Design review of a minibinder against a bacterial short-chain dehydrogenase/reductase

The target, a bacterial oxidoreductase of this family: MKSRDNKYTVITGSSSGIGYATAIAFAKRDKNLIVITRRKEKLEALKQEIASINANVEVVIKVCDLSSATNAHSLFDDLENYFIETWINNAGFGHYGSVKDQDLDKIETMLHLNIEALTILSTRYVSKY

The starting binder, 94 residues long: SRRRLRLLELVGPEVVEVGGGLVLTLNGMTVIVPDTPDAREAIRDVKREYRRLQRQVRRALRKGRVTRREARRIRRTTARTIELIVDVSERANR

Predicted complex (target, then binder):
């Protein structure tokens, strides 16, 4: 257990769907997690499930709204003291959801979140590591 | 719109080299790891399993319905693909 105390896997979009299942799979393999969410309560179930599966895994929750480029930069700065061995972006769960005919602005906001924020986070991660 | 319909299909897999790392993209999930020979091998396994998942989903969509057996198969292939993603991370950081 000591070999993983300072290594983390970041997962954005882990509150439901494939992101949630991916976080569970990493935790079963003794991987410490940094999970990113817009709403902290969405990750309560994930954190409880991980605690029951593997009490030795640390789950760090960072609350961040990744619709903003400024927030993506601030998130990365906030992570400077963690060693991140893998970065997983999965913030596009609404990309396939029900699209109501009047909600184009909401679709554009979701696309902006996925493209700009993912580009910033991916670029900075690769540049640092 | 026609973009919405394309997004209902499973997109990818794609792998891109960026600054000494590998970026694997699967239907809007992006996995970024160090570029090592072991990571590249593990990524090939992910791509193979994901393509199997794509075929299973495509077949079910063509029929217009999903049987219980088909749903079980799709769930198993999805779970296996996720396990192989963890393998990519482990092998990249070994």
């Amino acid at each position: 257990m000591k070999s993983r105390d300072n290594k983390y896997t970041v997962i954005t979009g882990s509150s439901s769907g494939i992101g949630y299942a991916t976080a569970i799979a990493f935790a079963k393999r003794d991987k410490n997690l940094i999970v990113i969410t817009r709403r902290k309560e969405k990750l309560e179930a994930l954190k409880q499930e991980i605690a029951s599966i593997n009490a030795n895994v640390e789950v760090v929750i960072k609350v961040c709204d990744l619709s903003s480029a400024t927030n993506a930069h601030s998130l990365f700065d906030d992570l400077e003291n963690y060693f991140i061995e893998t970065w997983i972006n999965n913030a596009g769960f609404g990309h396939y959801g029900s699209v109501k005919d009047q909600d184009l602005d909401k679709i554009e906001t979701m696309l902006h979140l996925n493209i700009e924020a993912l580009t910033i986070l991916s670029t900075r991660y690769v540049s640092k590591y | 719109s026609r973009r919405r319909l394309r997004l209902l299909e499973l997109v990818g897999p794609e792998v891109v080299e960026v600054g000494g790392g590998l970026v694997l993209t699967l239907n809007g999930m992006t996995v970024i790891v160090p570029d090592t020979p072991d990571a590249r091998e593990a990524i090939r396994d992910v791509k193979r399993e994901y393509r199997r998942l794509q075929r299973q989903v495509r077949r079910a969509l063509r029929k217009g319905r999903v049987t219980r057996r088909e749903a079980r198969r799709i769930r198993r292939t999805t779970a296996r693909t996720i396990e192989l993603i963890v393998d990519v991370s482990e092998r990249a950081n070994r």

The site has two main parts. The binder's third strand pairs with the target strand carrying W87 and N89, while its second helix lies against target A21, T22, A25 and F26 and forms salt bridges with target R29 and K31. Nothing here is measured; every structure and outcome is a prediction. Each design is made from and compared with the template, meaning the best design so far. Mutations always refer to binder residues.

V31→W replaces a third-strand valine that rests on target I88. The variant is predicted to lose much of its affinity. It has no reliable pose, perhaps because tryptophan is too bulky to fit beside the paired strands.

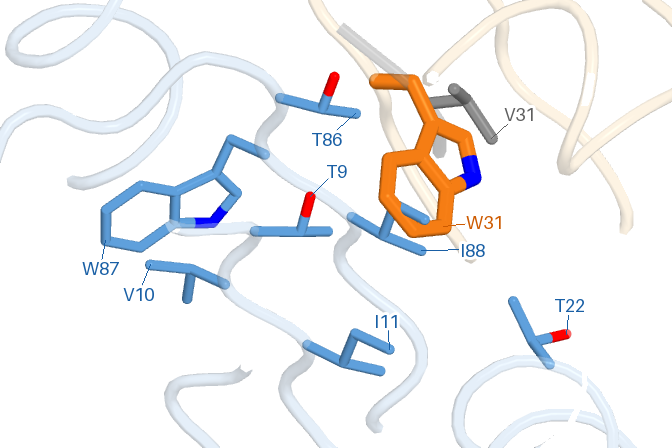
V31→W laid onto the earlier pose near target I88, with the old side chain gray, the new one orange and target residues blue. Dashes in these pictures mark polar contacts in a single prediction; the text follows the consensus of the predictions, so the two can differ.

R4→K, E9→K and I85→F come together. In the binder's loop, R4 has no lasting contact and E9 grazes target Y96, while I85 in the second helix meets target F26. Next to the template, this variant is predicted to bind far worse. It cannot be placed with confidence; crowding at target F26 is plausible, but no mutation is isolated.

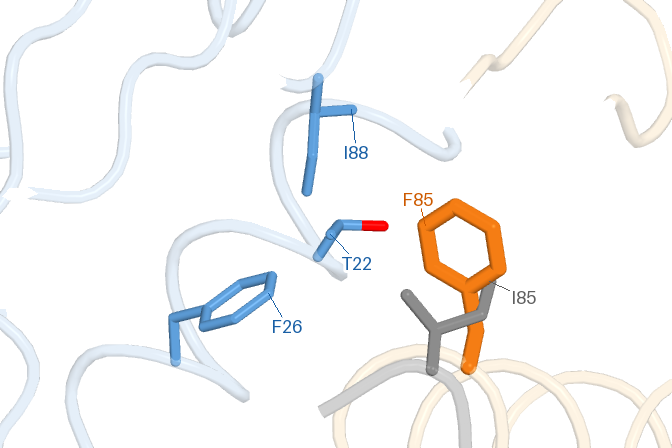
I85→F beside target T22, F26 and I88.

G21→R adds a side chain in the second strand, where glycine makes no steady contact. The mutation greatly raises predicted affinity, and the design becomes the template. Arginine lies against target V126 and Y129, so its long side chain probably covers surface that glycine cannot reach.

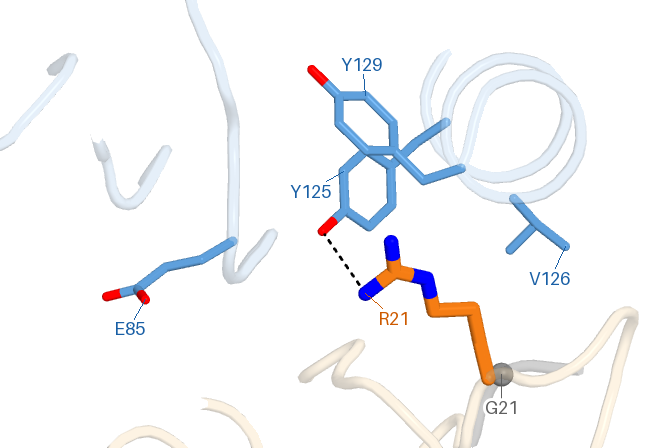
G21→R beside target Y125, V126 and Y129.

L22→I, R58→A and T81→V alter the second strand, first helix and second helix, all at positions off the interface. Judged against the template, the modelled hold is firmer, and all three are carried forward. The new residues do not engage the target either, so contacts leave the gain unexplained.

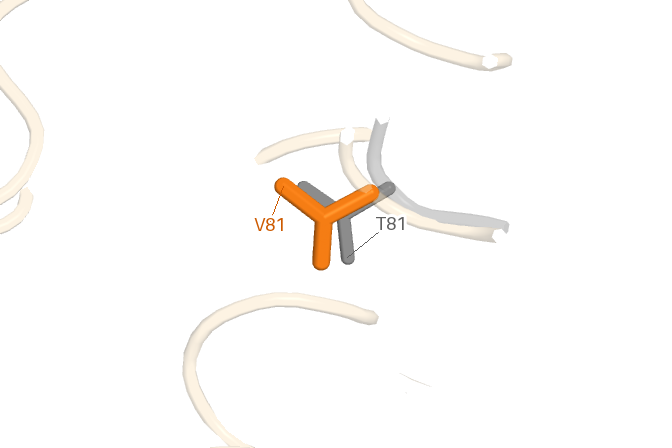
T81→V, with no target residue close enough to draw.

N27→Q and I32→V change a loop asparagine that hydrogen-bonds to the backbone of target F93, and a third-strand isoleucine that pairs with target W87 and nestles against W87, S122 and Y125. Predicted affinity stands below the template's. In a shifted pose, Q27 turns to target I18 and N90, V32 keeps its backbone bond but packs only against target Y125, and binder R21 loses its contacts. Either mutation could be responsible.

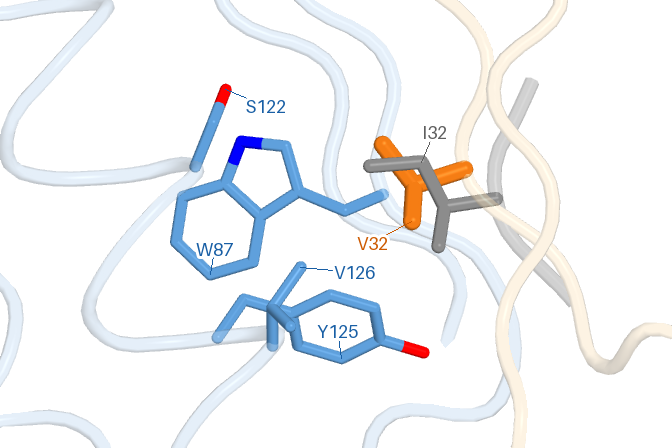
I32→V beside target W87, S122 and Y125.

R21→Y and E90→Q replace the arginine on target V126 and Y129 and a second-helix glutamate that bridges to target R29 and K31. Per the model, the pair probably impairs recognition severely. Y21 adds contact with target Y125 and a bond to the Y129 backbone, but Q90 trades its salt bridges for a hydrogen bond to target R29. The lost charge pairing may outweigh the added packing.

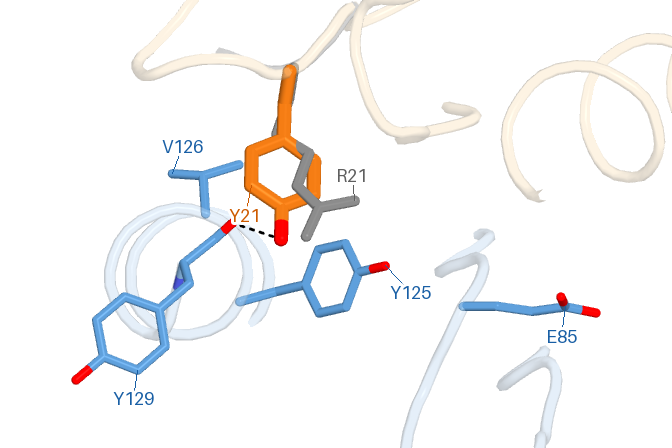
R21→Y beside target Y125, V126 and Y129.

L10→I changes a loop leucine that brushes target F93. The variant loses a great deal of predicted affinity. I10 has no steady contact, and binder M29 gains one with target N90. These small differences do not explain so large a drop.

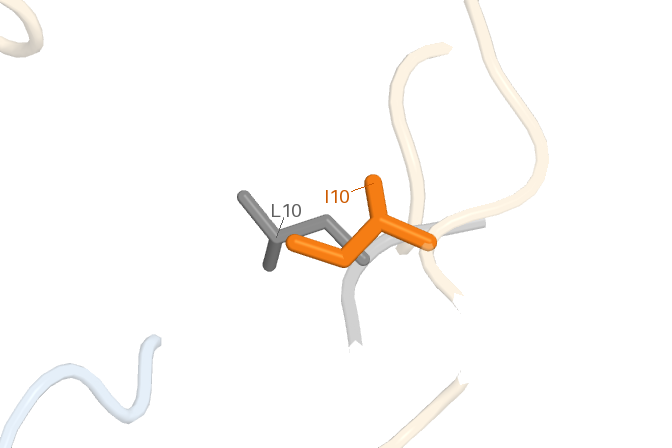
L10→I, with the old binder laid onto the new pose and no target residue in range.

I32→V, I82→V and S89→A trim side chains that meet, respectively, target W87, S122 and Y125, target A21 and T22, and target F26 and T86. The serine also hydrogen-bonds to that threonine. The variant is expected to bind far worse than the template. No dependable pose emerges, possibly because strand and helix lose support at once.

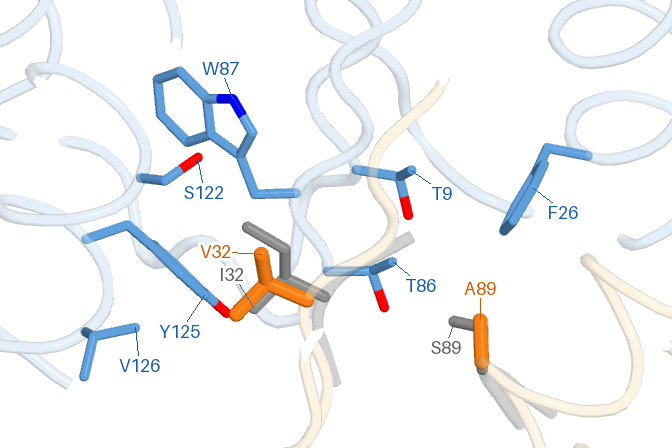
I32→V and S89→A near target F26, T86, W87 and Y125.

I32→Q and S89→I put a polar group in place of the isoleucine on target W87, S122 and Y125, and a hydrophobic one in place of the serine bonded to target T86. Together they sharply lower computed affinity. The pose is uncertain; burying an amide and losing the hydroxyl could each contribute.

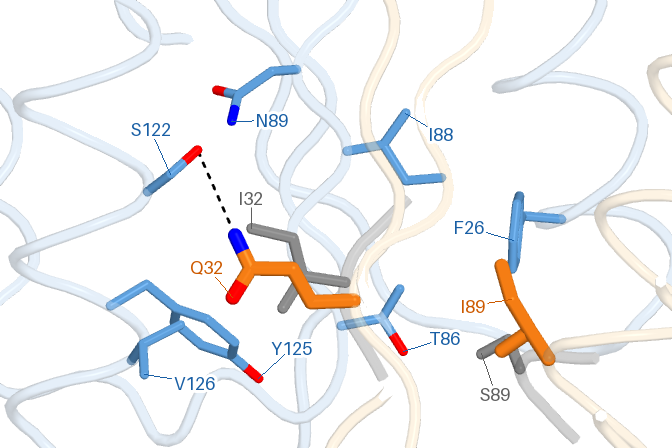
I32→Q and S89→I near target F26, T86, S122 and Y125.

R21→E and S89→D make acids of the arginine on target V126 and Y129 and the serine on target F26 and T86. The modelled hold is much looser than the template's. The pose moves and E21 disengages. D89 keeps the bond to target T86 and takes over binder E90's bridge to target K31, but sits near target E85, which may repel it.

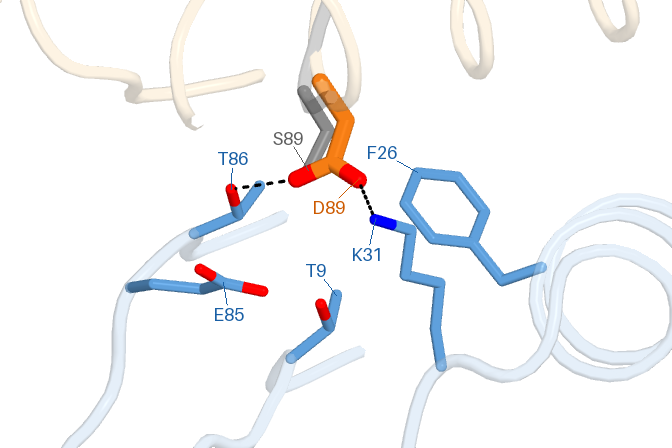
S89→D among target F26, K31, E85 and T86.

L7→E, G28→P and S89→D alter a loop leucine with no steady contact, a loop glycine backbone-bonded to target A91, and the same serine on target F26 and T86. Predicted affinity falls below the template's. P28 retains the backbone bond and E7 stays free, but the pose shifts and binder R21 loses its packing. D89 again takes target K31 from binder E90 and lies near target E85, suggesting that an acid upsets the local charge pairing.

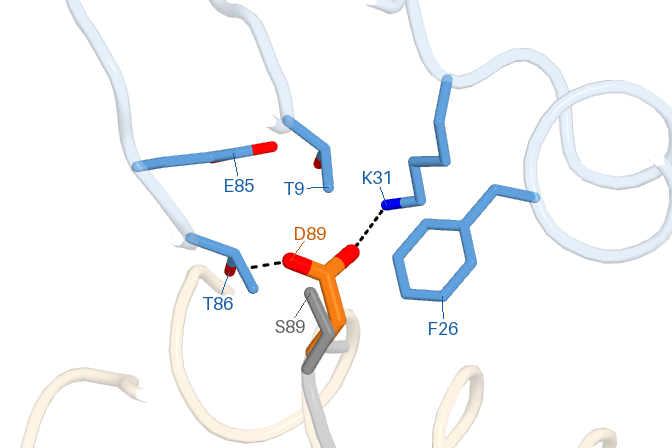
S89→D beside target K31, E85 and T86.

A60→V enlarges a first-helix residue that has no lasting contact with the target. According to the model, it probably impairs recognition. Valine makes no contact either, so the interface offers no explanation.

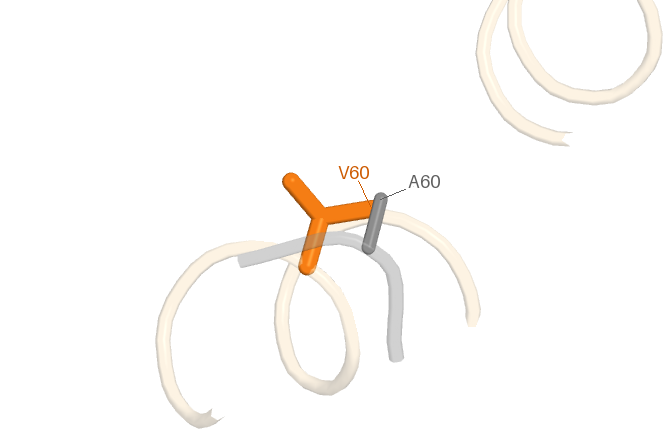
A60→V, with no target residue near enough to show.

I32→A and E90→D shorten the isoleucine on target W87, S122 and Y125 and the glutamate paired with target R29 and K31. The variant suffers a large predicted loss of affinity. The backbone bond and salt bridges survive in a shifted pose, but A32 packs only against target Y125, and D90 no longer rests on target K31. Side-chain reach seems to matter at one or both positions.

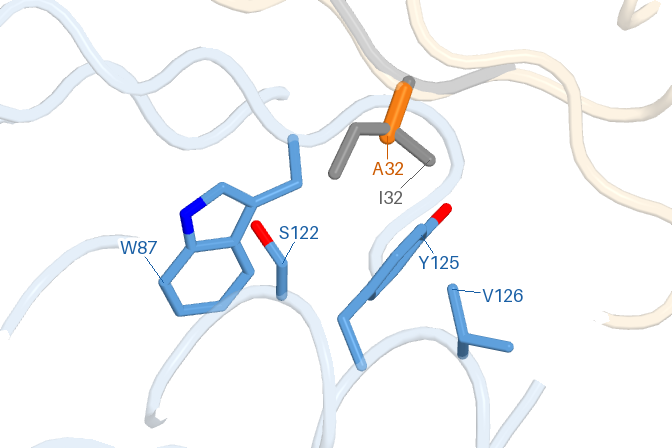
I32→A beside target W87, S122 and Y125.

L7→E and R21→E replace the free loop leucine and the arginine on target V126 and Y129. Next to the template, predicted binding is far worse. E7 makes no steady contact and E21 still meets both target residues, so packing does not account for the loss. The added negative charge may, with target E85 nearby.

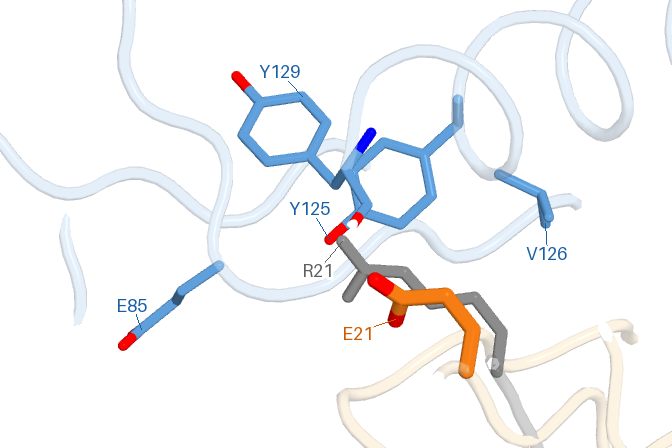
R21→E near target E85, V126 and Y129.

I82→Y places an aromatic ring where the second helix meets target A21 and T22. This lowers predicted affinity steeply. The model finds no convincing pose, which suggests that the helices lie too close to admit tyrosine.

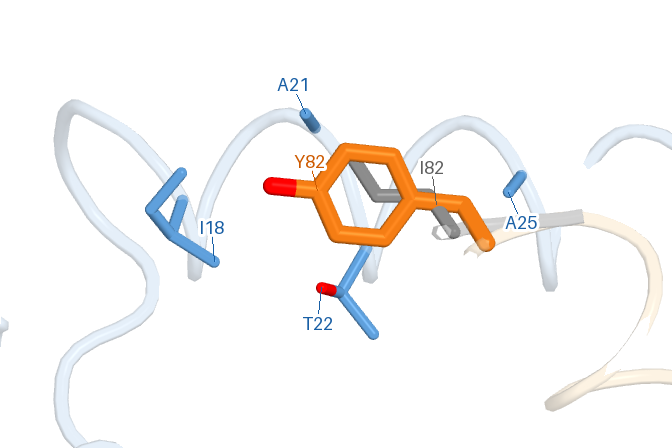
I82→Y beside target I18, A21, T22 and A25.

N27→R and E90→A replace the asparagine bonded to target F93 and the glutamate bridging target R29 and K31. Against the template, the computed hold is far looser. R27 moves onto target A91 and G92, A90 only skims its former partners, and the shifted pose costs binder R21 its contacts. The missing salt bridges are a likely contributor, though not isolated.

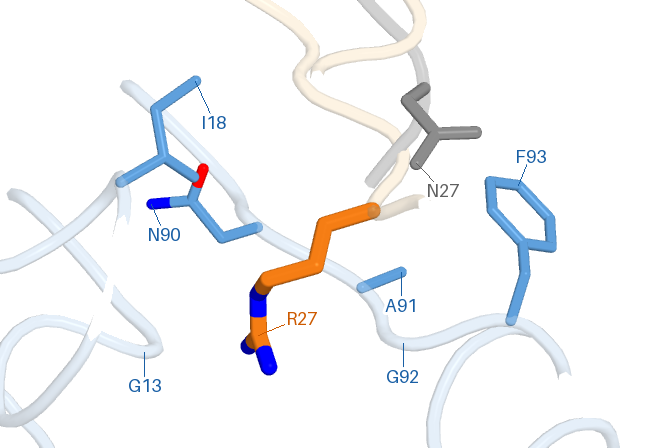
N27→R near target A91, G92 and F93, with the old binder laid onto the new pose.

L7→F and E83→K change the free loop leucine and a second-helix glutamate paired with target R29. Predicted affinity stands far below the template's. F7 reaches target L104 and E108, but K83 has no partner, and binder D87 also loses its bridge to target R29. The charge reversal probably costs more than any new packing returns.

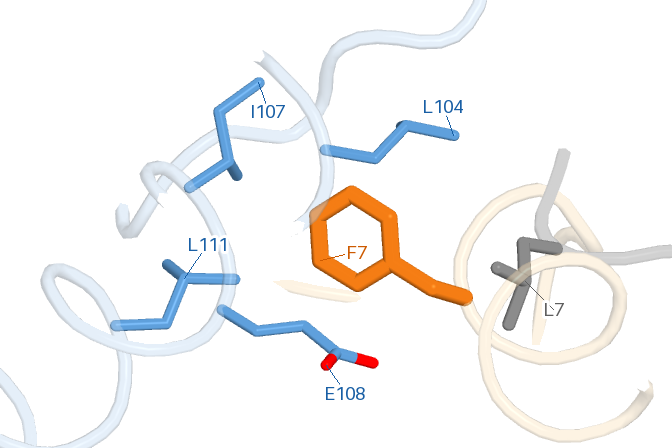
L7→F near target L104 and E108, with the old binder laid onto the new pose.

E9→P and T25→D alter a loop residue and a second-strand residue, neither in steady contact with the target in this template. Per the model, the pair probably enhances recognition, and both are kept. Neither new residue engages the target, but binder R21 gives up target V126 and hydrogen-bonds to target Y125, while binder M29 gains target T22. The benefit looks indirect, perhaps through a stiffer loop or a small adjustment of the sheet.

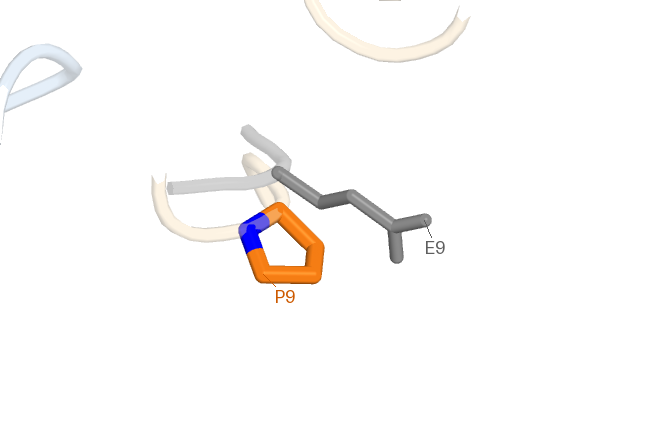
E9→P, with no target residue close enough to draw.

G28→A adds a methyl group to the loop glycine, which now only grazes target N89 and A91. The variant is predicted to lose affinity. A28 forms a backbone bond with target A91, but the pose shifts, parting binder V18 from target V126 and binder R21 from target Y125. This loop may need glycine's flexibility, which would also fit the proline design.

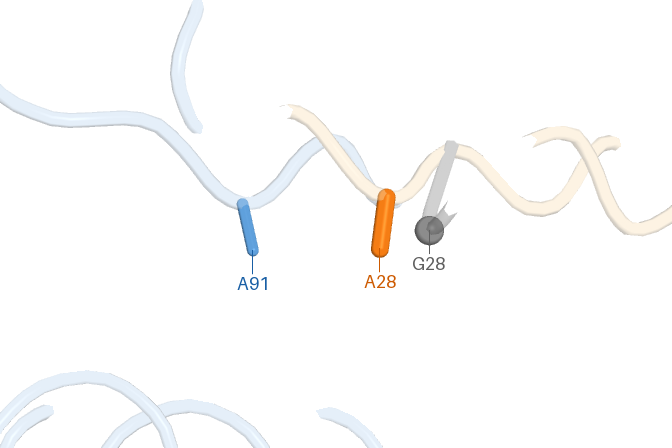
G28→A beside target A91.

The best design carries E9→P, G21→R, L22→I, T25→D, R58→A and T81→V. It is predicted to bind far better than the start, with a confidently modelled interface.

Its sequence: SRRRLRLLPLVGPEVVEVGGRIVLDLNGMTVIVPDTPDAREAIRDVKREYRRLQRQVARALRKGRVTRREARRIRRTTARVIELIVDVSERANR

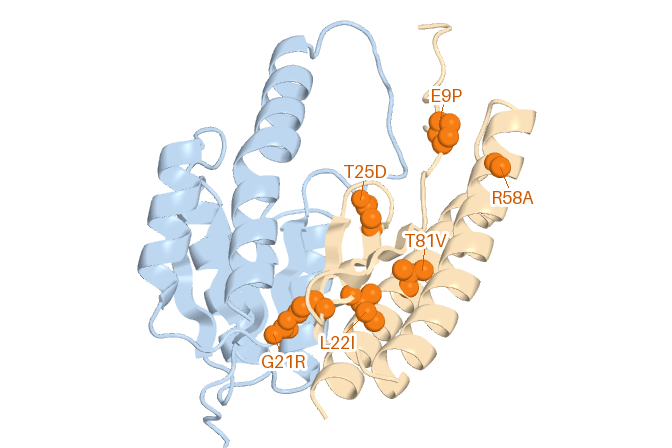
The final complex, with the target pale blue, the binder pale orange and side chains that differ from the start as orange spheres.

The predictions favor a binder that pairs its backbone at T30 and I32 with target N89 and W87, supported by hydrophobic side chains: M29, a compact V31 and a full-length I32. Along the binder's second helix they favor aliphatic I82, I85 and V86, a small hydroxyl at 89 for target T86, and acidic E83, D87 and E90 facing target R29, with the last also reaching target K31. Arginine at binder position 21, ending up against target Y125 and Y129, is the only gain traced to a single mutation.

The predictions disfavor large aromatics at binder positions 31 and 82, replacement of G28, and even the mild L10→I and A60→V. With less certainty, since these mutations come in combinations, they also argue against replacing binder N27, placing acids at 21 or 89, shortening I32 or making it polar, and giving up the glutamates at 83 and 90.